# Mutating a nanobody against an archaeal ubiquitin-like domain

The target was a ubiquitin-like domain-containing protein from Archaea.

Target sequence: MANQVTVNLKTTKGDWETTFQKSTRVKDVILALKVRFRLPKDSKFTLYNQTLPEIDFEPDRALVNYNVKDGDILVLKEVI

Starting nanobody, numbered sequentially along the chain: EVQLVESGGGLVQAGGSLRLSCVASGIDINDEIMAWYRQPPGNERDWVATILYSIEYYADSVKGRFTVSRDNAKNTLYLQMNSLEPEDTATYYCWDYNDDIWGQGTLVTVSS

Computed backbone of the complex, before any changes:
């Protein structure tokens, strides 16, 4: 049973291909990016899937709630 | 006052192993977000590994060779480094995300 998803994360500081549990919450994906790229702690970010850029992921929802699949490109966006 | 003190660095032959320690004081590292970085000579600090709650993330260059862990009773973060290569030569730093605090670093030199 595949509980994991491998994604390509894109940020202004770099890209990162990594694997998360499908149940990982969006806020925890963003935290992993903040640590990986040392992004500003006080900045707010959201994620969206490159194939559906009009839908911003809600921080308390899980990746599975957005039907994220292996190889998907998730883009980190700063919220102004 | 929050402090992080790294130790365990040294000179090791390629293929060897080292275990780095990062002893924290002034904070409880239980469930903290912590990371290891390294700075090769003449280069920028590079991310090595993150421990986020119970989940570990690794840079591709160290995956399968390095393991991050913590011992909450000793308030200590570890980096077990196996199958060391000359490219792993660097000063290794632990970092606490919440307080934005670095240790002083510990030098690892891997010779061929």
């Amino acid at each position: 049973m595949a509980n994991q998803v491998t994604v390509n994360l894109k940020t202004t500081k770099g890209d990162w291909e990594t694997t998360f549990q499908k149940s990982t919450r969006v806020k925890d994906v963003i935290l992993a990016l903040k640590v990986r790229f040392r992004l500003p702690k006080d900045s707010k970010f959201t994620l969206y899937n490159q194939t559906l850029p009009e839908i911003d992921f809600e921080p308390d929802r899980a990746l599975v709630n957005y039907n994220v699949k292996d190889g998907d490109i998730l883009v980190l966006k700063e919220v102004i | 006052e929050v402090q992080l003190v790294e130790s365990g660095g040294g000179l090791v032959q390629a293929g060897g192993s080292l275990r780095l320690s990062c002893v924290a004081s002034g904070i409880d590292i239980n469930d903290e977000i912590m990371a290891w970085y390294r700075q090769p000579p003449g280069n920028e600090r590079d991310w090595v590994a993150t421990i986020l709650y119970s989940i570990e993330y690794y840079a591709d260059s160290v995956k399968g060779r390095f393991t991050v862990s913590r011992d909450n009773a000793k308030n200590t973060l570890y980096l077990q480094m196996n199958s060391l290569e000359p490219e792993d030569t660097a000063t290794y730093y632990c970092w606490d995300y919440n307080d934005d605090i670095w240790g002083q670093g510990t030098l690892v030199t891997v010779s061929s």

Every structure and binding effect here was predicted by computation, not measured in a laboratory.

## Tyr53Phe and Tyr97Leu

The first candidate carried two binder mutations, Tyr53Phe in CDR2 and Tyr97Leu in CDR3. Tyr53 had grazed the target's Asp28 and Leu31, while Tyr97 had rested against target Leu31, Lys34, Val35 and Lys41. Where these mutations were made, predicted affinity fell steeply, so the starting nanobody remained the working design. The candidate could not be placed reliably on the target, leaving no contacts to explain the loss.

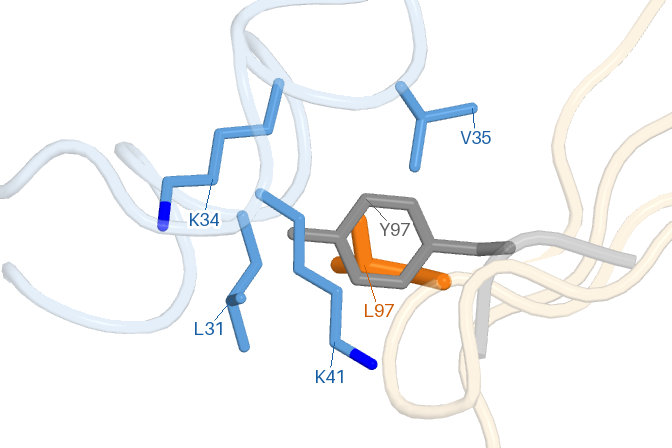
Tyr97Leu, with the old side chain in gray, the new in orange, and target Leu31, Lys34, Val35 and Lys41 in blue. Each close-up shows one of several predicted models, with close polar atoms joined by dashes; some don't hold up in repeat predictions, and the text doesn't count them.

## Tyr57Gly

The binder was next changed by Tyr57Gly, removing a CDR2 ring that had lain against target Trp16, Phe20 and Ala32. What followed for predicted binding was impairment, and the mutation was dropped. Glycine only brushed target Trp16. Its CDR2 neighbors gained contacts, but these apparently could not replace a ring covering that hydrophobic patch.

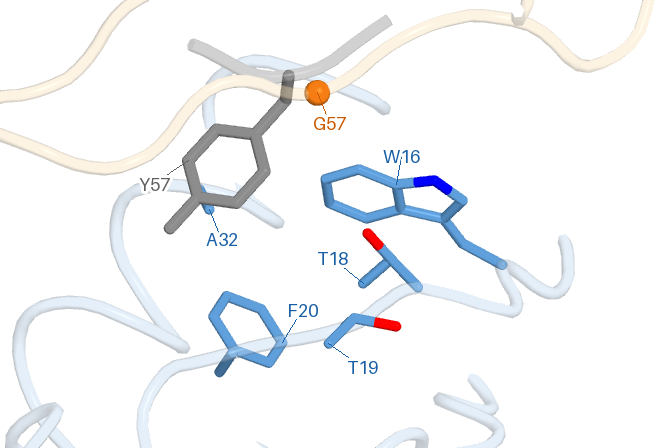
Tyr57Gly beside target Trp16, Phe20 and Ala32.

## Tyr53Gly and Asn98Asp

Tyr53Gly removed the side chain skimming target Asp28 and Leu31, while Asn98Asp altered a CDR3 residue with a backbone hydrogen bond to target Lys41. In sum, predicted binding moved downward, and neither was kept. Asp98 retained the bond and added a salt bridge to that lysine. Exposed charge pairs often yield little, and glycine may have loosened CDR2, but the effects could not be separated.

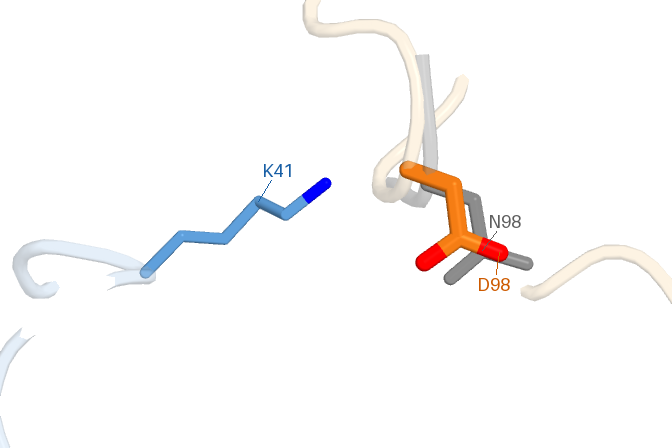
Asn98Asp beside target Lys41.

## Ile29Leu and Ile55Met

Ile29Leu in CDR1 and Ile55Met in CDR2 replaced residues with no lasting hold on the target. When binding was assessed, this candidate was predicted to bind more strongly than the working design, and both mutations were carried forward. Leu29 stayed out of contact, whereas Met55 reached target Asp28. Methionine's longer, flexible chain may have extended the interface, though neither mutation was tested alone.

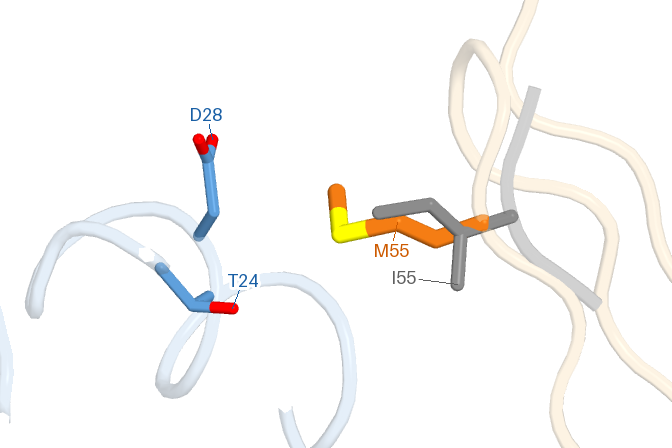
Ile55Met with target Thr24 and Asp28.

## Leu52Asn and Trp95Val

Then came Leu52Asn in CDR2 and Trp95Val in CDR3. The leucine had sat against target Leu31 and Ala32, the tryptophan against target Val35 and Arg38. According to the prediction, the pair made the binder far worse at holding the target, and it was discarded. Asn52 merely grazed target Asp28 and Leu31, and Val95 made no consistent contact. Both probably gave up nonpolar packing along the target's helix.

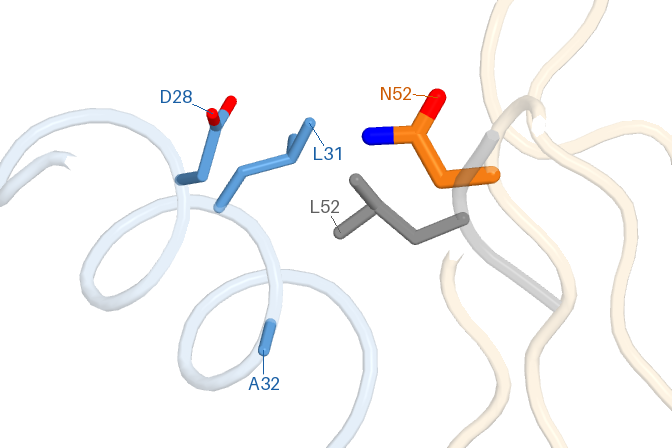
Leu52Asn with target Asp28, Leu31 and Ala32.

## Ile33Met

Ile33Met changed a CDR1 residue that leaned on target Leu31. With this mutation, modelled affinity dropped sharply, so isoleucine stayed. Methionine still met the same leucine, while binder Tyr97 traded a backbone hydrogen bond with target Lys41 for a bond to the backbone of target Leu39. The longer chain may have disturbed its neighbors, though the contacts hardly explained so large a loss.

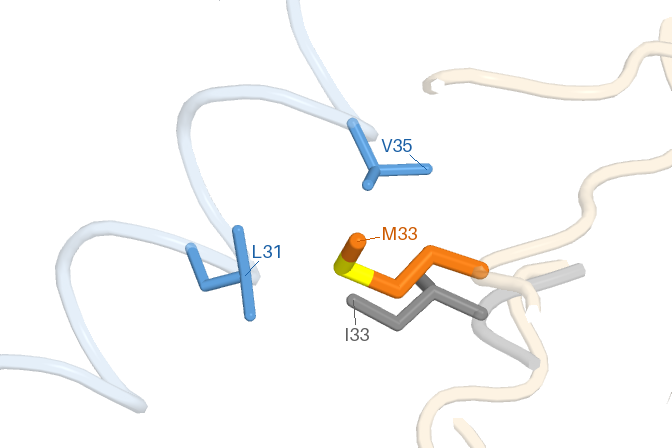
Ile33Met beside target Leu31 and Val35.

## Tyr53Phe

Here the binder was changed by Tyr53Phe alone, at the ring lightly touching target Asp28 and Leu31. The predicted consequence was weaker binding, and tyrosine was retained. Phenylalanine actually settled more fully against target Leu31, so the contacts did not account for the result. Closer contact, on its own, was no guarantee of improvement.

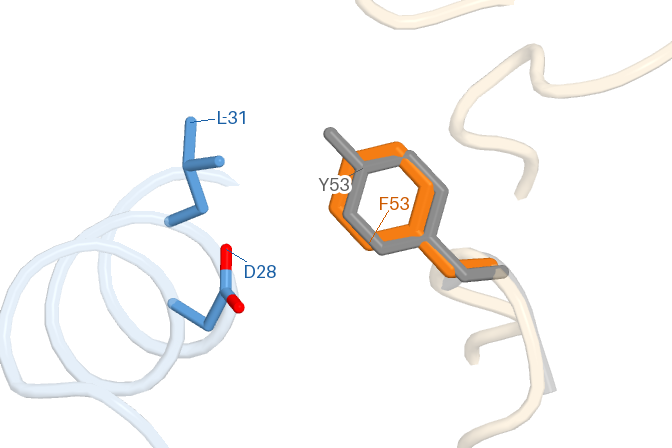
Tyr53Phe beside target Asp28 and Leu31.

## Ala35Gly

Ala35Gly deleted a CDR1 methyl group that just reached target Val35. The direction for computed binding was steeply downward, and alanine stayed. Glycine lost that touch, binder Trp95 came away from target Arg38, and binder Tyr97 lost its backbone hydrogen bond to target Lys41. That small methyl probably helped support the larger side chains of the binding face.

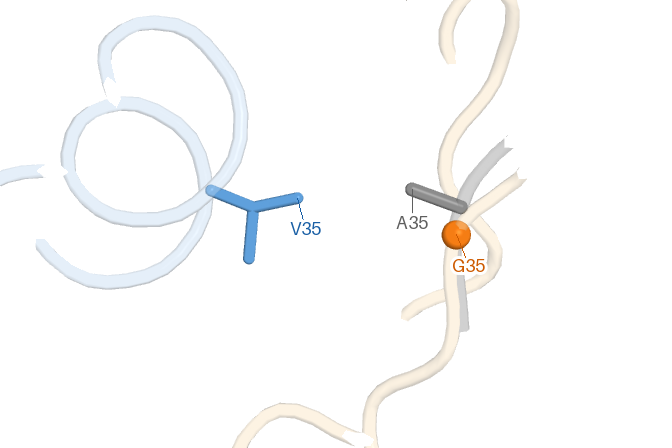
Binder mutation Ala35Gly with target Val35.

## Ile33Phe and Tyr57Arg

This candidate combined Ile33Phe, at a contact with target Leu31, and Tyr57Arg, at the ring covering target Trp16, Phe20 and Ala32. On assessment, it was expected to bind far less strongly than the working design and was set aside. No dependable arrangement of the complex emerged. Crowding at binder position 33 and a charge facing a hydrophobic patch were both plausible causes.

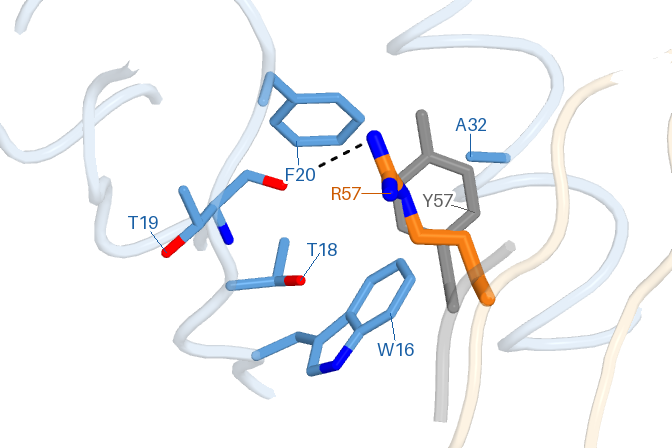
Tyr57Arg with target Trp16, Phe20 and Ala32.

## Thr50Tyr and Tyr97Asn

Thr50Tyr enlarged a CDR2 residue touching target Val35, and Tyr97Asn shrank the one spanning target Leu31, Lys34, Val35 and Lys41. By the prediction, they left the binder much worse at holding the target, and neither was adopted. The binder's placement was uncertain, so we could only suspect a clash at one site, lost packing at the other, or both.

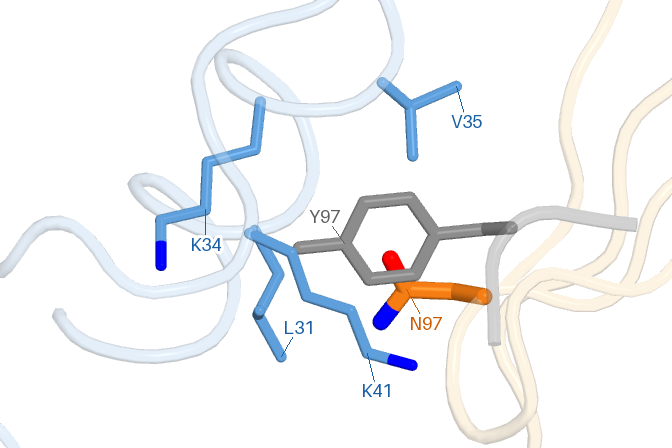
Tyr97Asn with target Leu31, Lys34, Val35 and Lys41.

## Glu32His and Tyr97Phe

Glu32His changed a CDR1 residue without a stable target contact. Tyr97Phe took the hydroxyl from the residue lying against target Leu31, Lys34, Val35 and Lys41, with a backbone hydrogen bond to the last. Where both were made, predicted affinity climbed, and they joined the working design.

Phe97 kept the packing without the hydrogen bond, and His32 remained off the target. Perhaps the ring was all this site needed, or perhaps removing the glutamate's charge helped. The credit belonged to the pair.

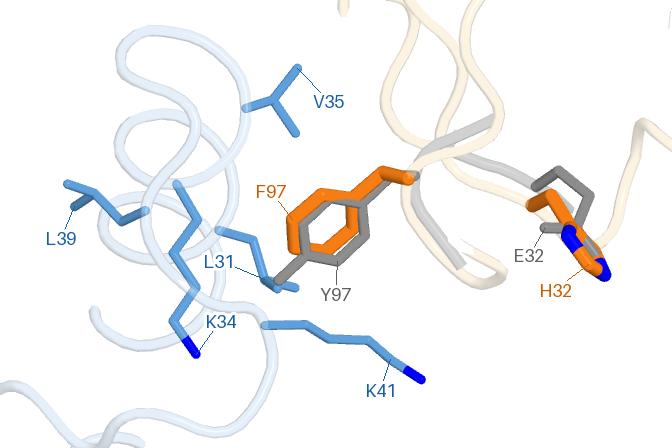
Tyr97Phe and Glu32His with target Leu31, Lys34, Val35, Leu39 and Lys41.

## Trp95Leu

The binder was then altered by Trp95Leu, where the indole had met target Val35 and Arg38. What followed was a severe impairment of predicted binding, so tryptophan stayed. Leucine held no lasting contact, and the binder's framework Tyr37 lost a hydrogen bond to the backbone of target Arg36. Hydrophobicity alone seemed insufficient here, probably because a broad, flat ring was needed to reach both valine and arginine.

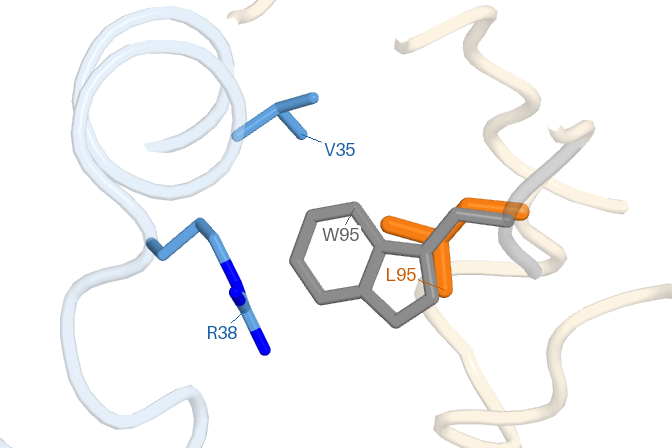
Trp95Leu beside target Val35 and Arg38.

## Tyr57Phe

Tyr57Phe removed the hydroxyl from the ring over target Trp16, Phe20 and Ala32. In short, predicted binding moved upward, and the mutation entered the working design. Phenylalanine kept the same partners, and binder Met55 gained a contact with target Thr24. This nonpolar patch likely favored a ring with no polar group to draw out of water.

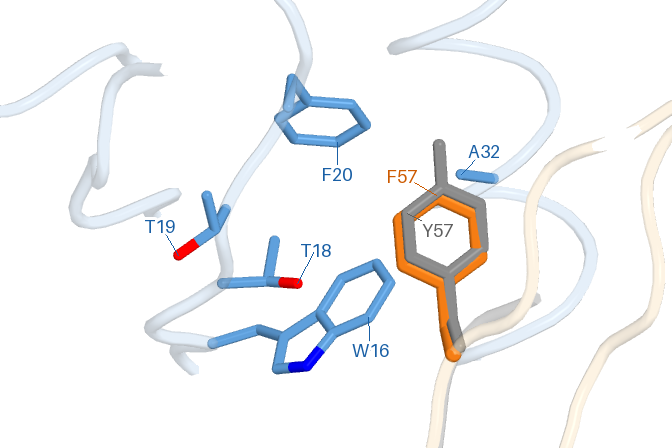
Tyr57Phe with target Trp16, Phe20 and Ala32.

## Phe57His

Phe57His put a smaller, polar ring where phenylalanine had met target Trp16, Phe20 and Ala32. Assessed for binding, the candidate was predicted to hold less strongly than the working design, which kept phenylalanine. Histidine touched target Trp16, Thr18 and Phe20 and hydrogen-bonded to the backbone of target Thr19, but lost target Ala32. The new bond apparently did not repay the reduced hydrophobic coverage.

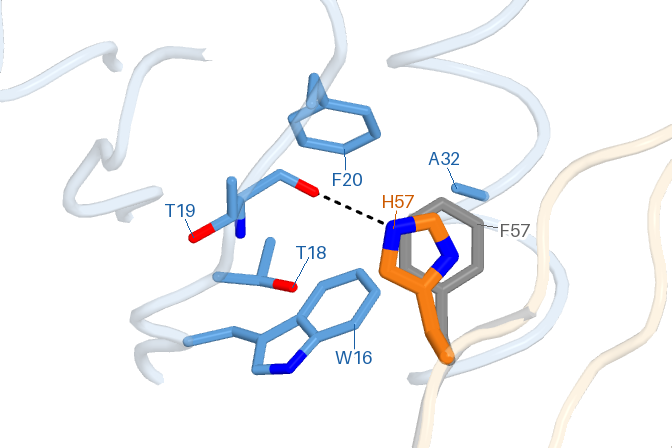
Phe57His with target Trp16, Thr18, Thr19, Phe20 and Ala32.

## Ile33Val and Tyr53Gly

Ile33Val shortened the side chain on target Leu31, and Tyr53Gly removed a ring that by now rested on target Asp28. According to the prediction, the binder became about as good at holding the target as before, and the working design stood. Val33 touched target Val35 instead, while Gly53 made no regular contact. Both mutations may have been tolerated, or one may have offset the other.

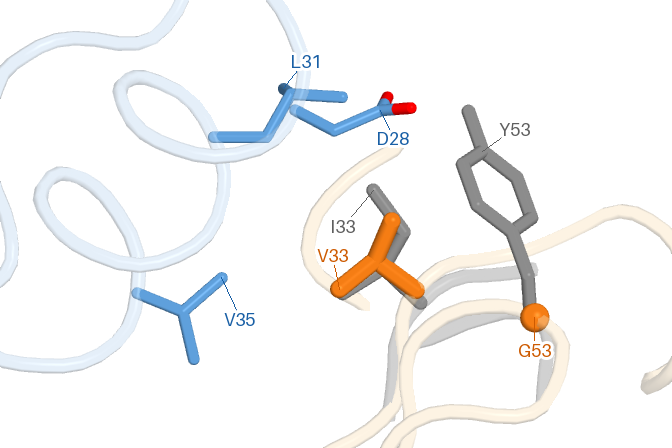
Ile33Val and Tyr53Gly with target Asp28, Leu31 and Val35.

## Ala35Thr and Leu52Tyr

Ala35Thr and Leu52Tyr both added bulk, where alanine had brushed target Val35 and leucine had fitted against target Leu31 and Ala32. With the two in place, computed affinity plunged, and both were rejected. The complex could not be modelled with confidence. Overcrowding against the helix was a reasonable guess, with either mutation possibly responsible.

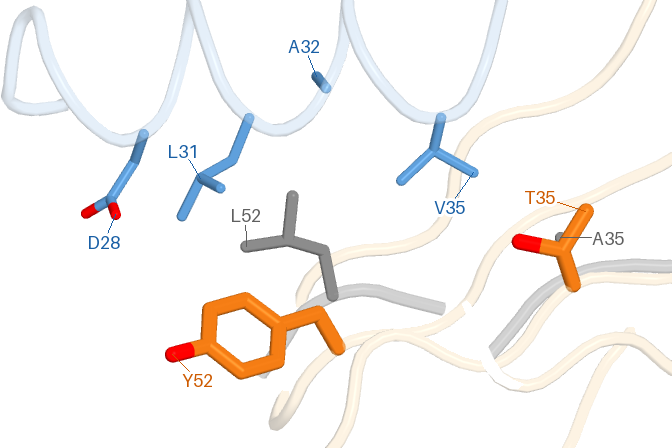
Leu52Tyr and Ala35Thr, laid onto the earlier design's pose, with target Asp28, Leu31, Ala32 and Val35.

## Leu52Gly

The binder was changed by Leu52Gly alone, deleting the side chain on target Leu31 and Ala32. Predicted binding suffered heavily, and leucine stayed. Glycine fell out of contact, binder Phe57 lost target Trp16, and binder Phe97 lost target Leu31, although new contacts appeared elsewhere. The leucine seemed both to grip the helix and to keep those rings seated.

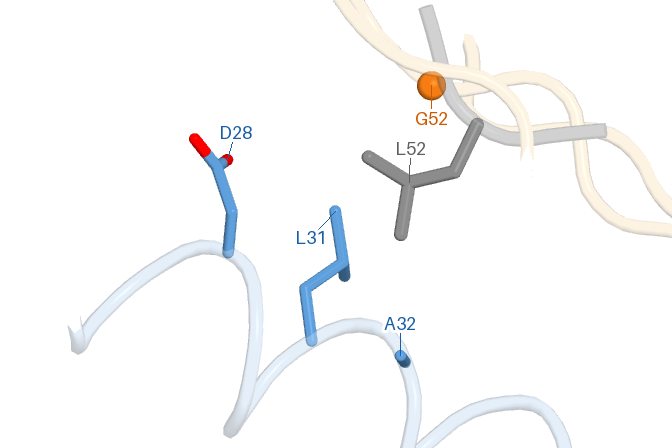
Leu52Gly beside target Asp28, Leu31 and Ala32.

## Ile33Leu and Ala35Ser

Ile33Leu moved a branch in the side chain touching target Leu31, and Ala35Ser added a hydroxyl to the one grazing target Val35. Overall, the predicted direction for binding was downward, and neither was kept. Leu33 reached both target residues and Ser35 kept its light touch, but binder Leu52 and Phe97 lost target Leu31. Either the altered shape or the added polarity may have unsettled the shared packing.

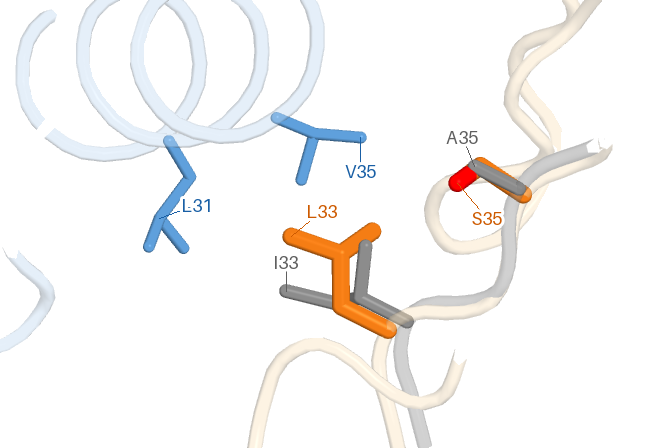
Ile33Leu and Ala35Ser with target Leu31 and Val35.

## Leu52Val and Phe57Ser

Leu52Val trimmed the residue on target Leu31 and Ala32, while Phe57Ser removed the ring on target Trp16, Phe20 and Ala32. When assessed, this candidate was predicted to bind far less strongly than the working design and was dropped. Val52 kept only target Leu31, and Ser57 only target Trp16. Neither reached target Ala32, suggesting that together they left the hydrophobic surface poorly covered.

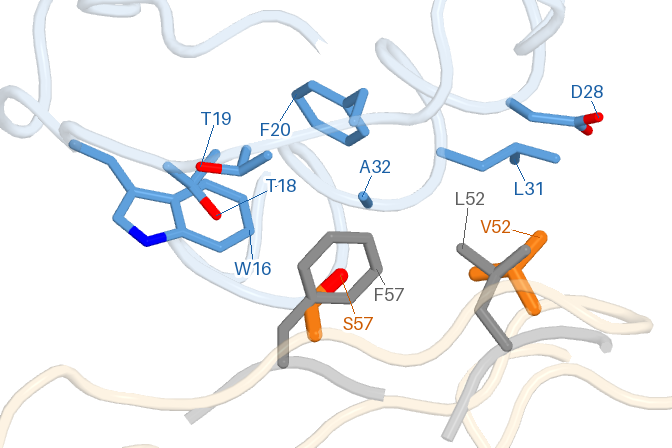
Phe57Ser and Leu52Val with target Trp16, Phe20, Leu31 and Ala32.

## Ile29Leu, Glu32His, Ile55Met, Tyr57Phe and Tyr97Phe together

The best design overall carried these five mutations. It was predicted to bind far better than the starting nanobody, with a confidently modelled interface.

Final sequence: EVQLVESGGGLVQAGGSLRLSCVASGIDLNDHIMAWYRQPPGNERDWVATILYSMEFYADSVKGRFTVSRDNAKNTLYLQMNSLEPEDTATYYCWDFNDDIWGQGTLVTVSS

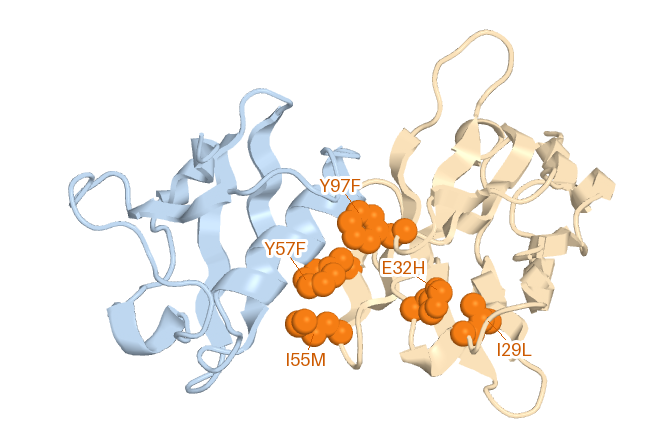
The whole final complex, with the target in pale blue, the binder in pale orange, and side chains that differ from the start as orange spheres.

So what did this target want from a binder? The predictions favored a closely fitted, largely nonpolar face over its helical Leu31, Ala32 and Val35 and its strand residues Trp16 and Phe20. On the binder, that meant leucine at 52, tryptophan at 95 and a hydrophobic ring at 57, where phenylalanine did best. A ring at 97 also appeared favored, though that evidence came from paired mutations. Position 33 seemed to suit a compact, beta-branched residue, and position 35 an alanine.

Around this core, the binder's Tyr37 and Asn98 supplied hydrogen bonds, and its Trp47 and Trp102 supplied framework packing. Its Thr50 met target Val35, and its Met55 reached target Thr24. None of these positions was tested alone.

The predictions argued against shrinking the core side chains or making them polar, against methionine at 33 and phenylalanine at 53, and, less certainly, against added bulk at 35, 50 or 52. Candidates that gained a hydrogen bond or salt bridge while giving up snug packing fared worse, so the models favored preserving the hydrophobic fit first.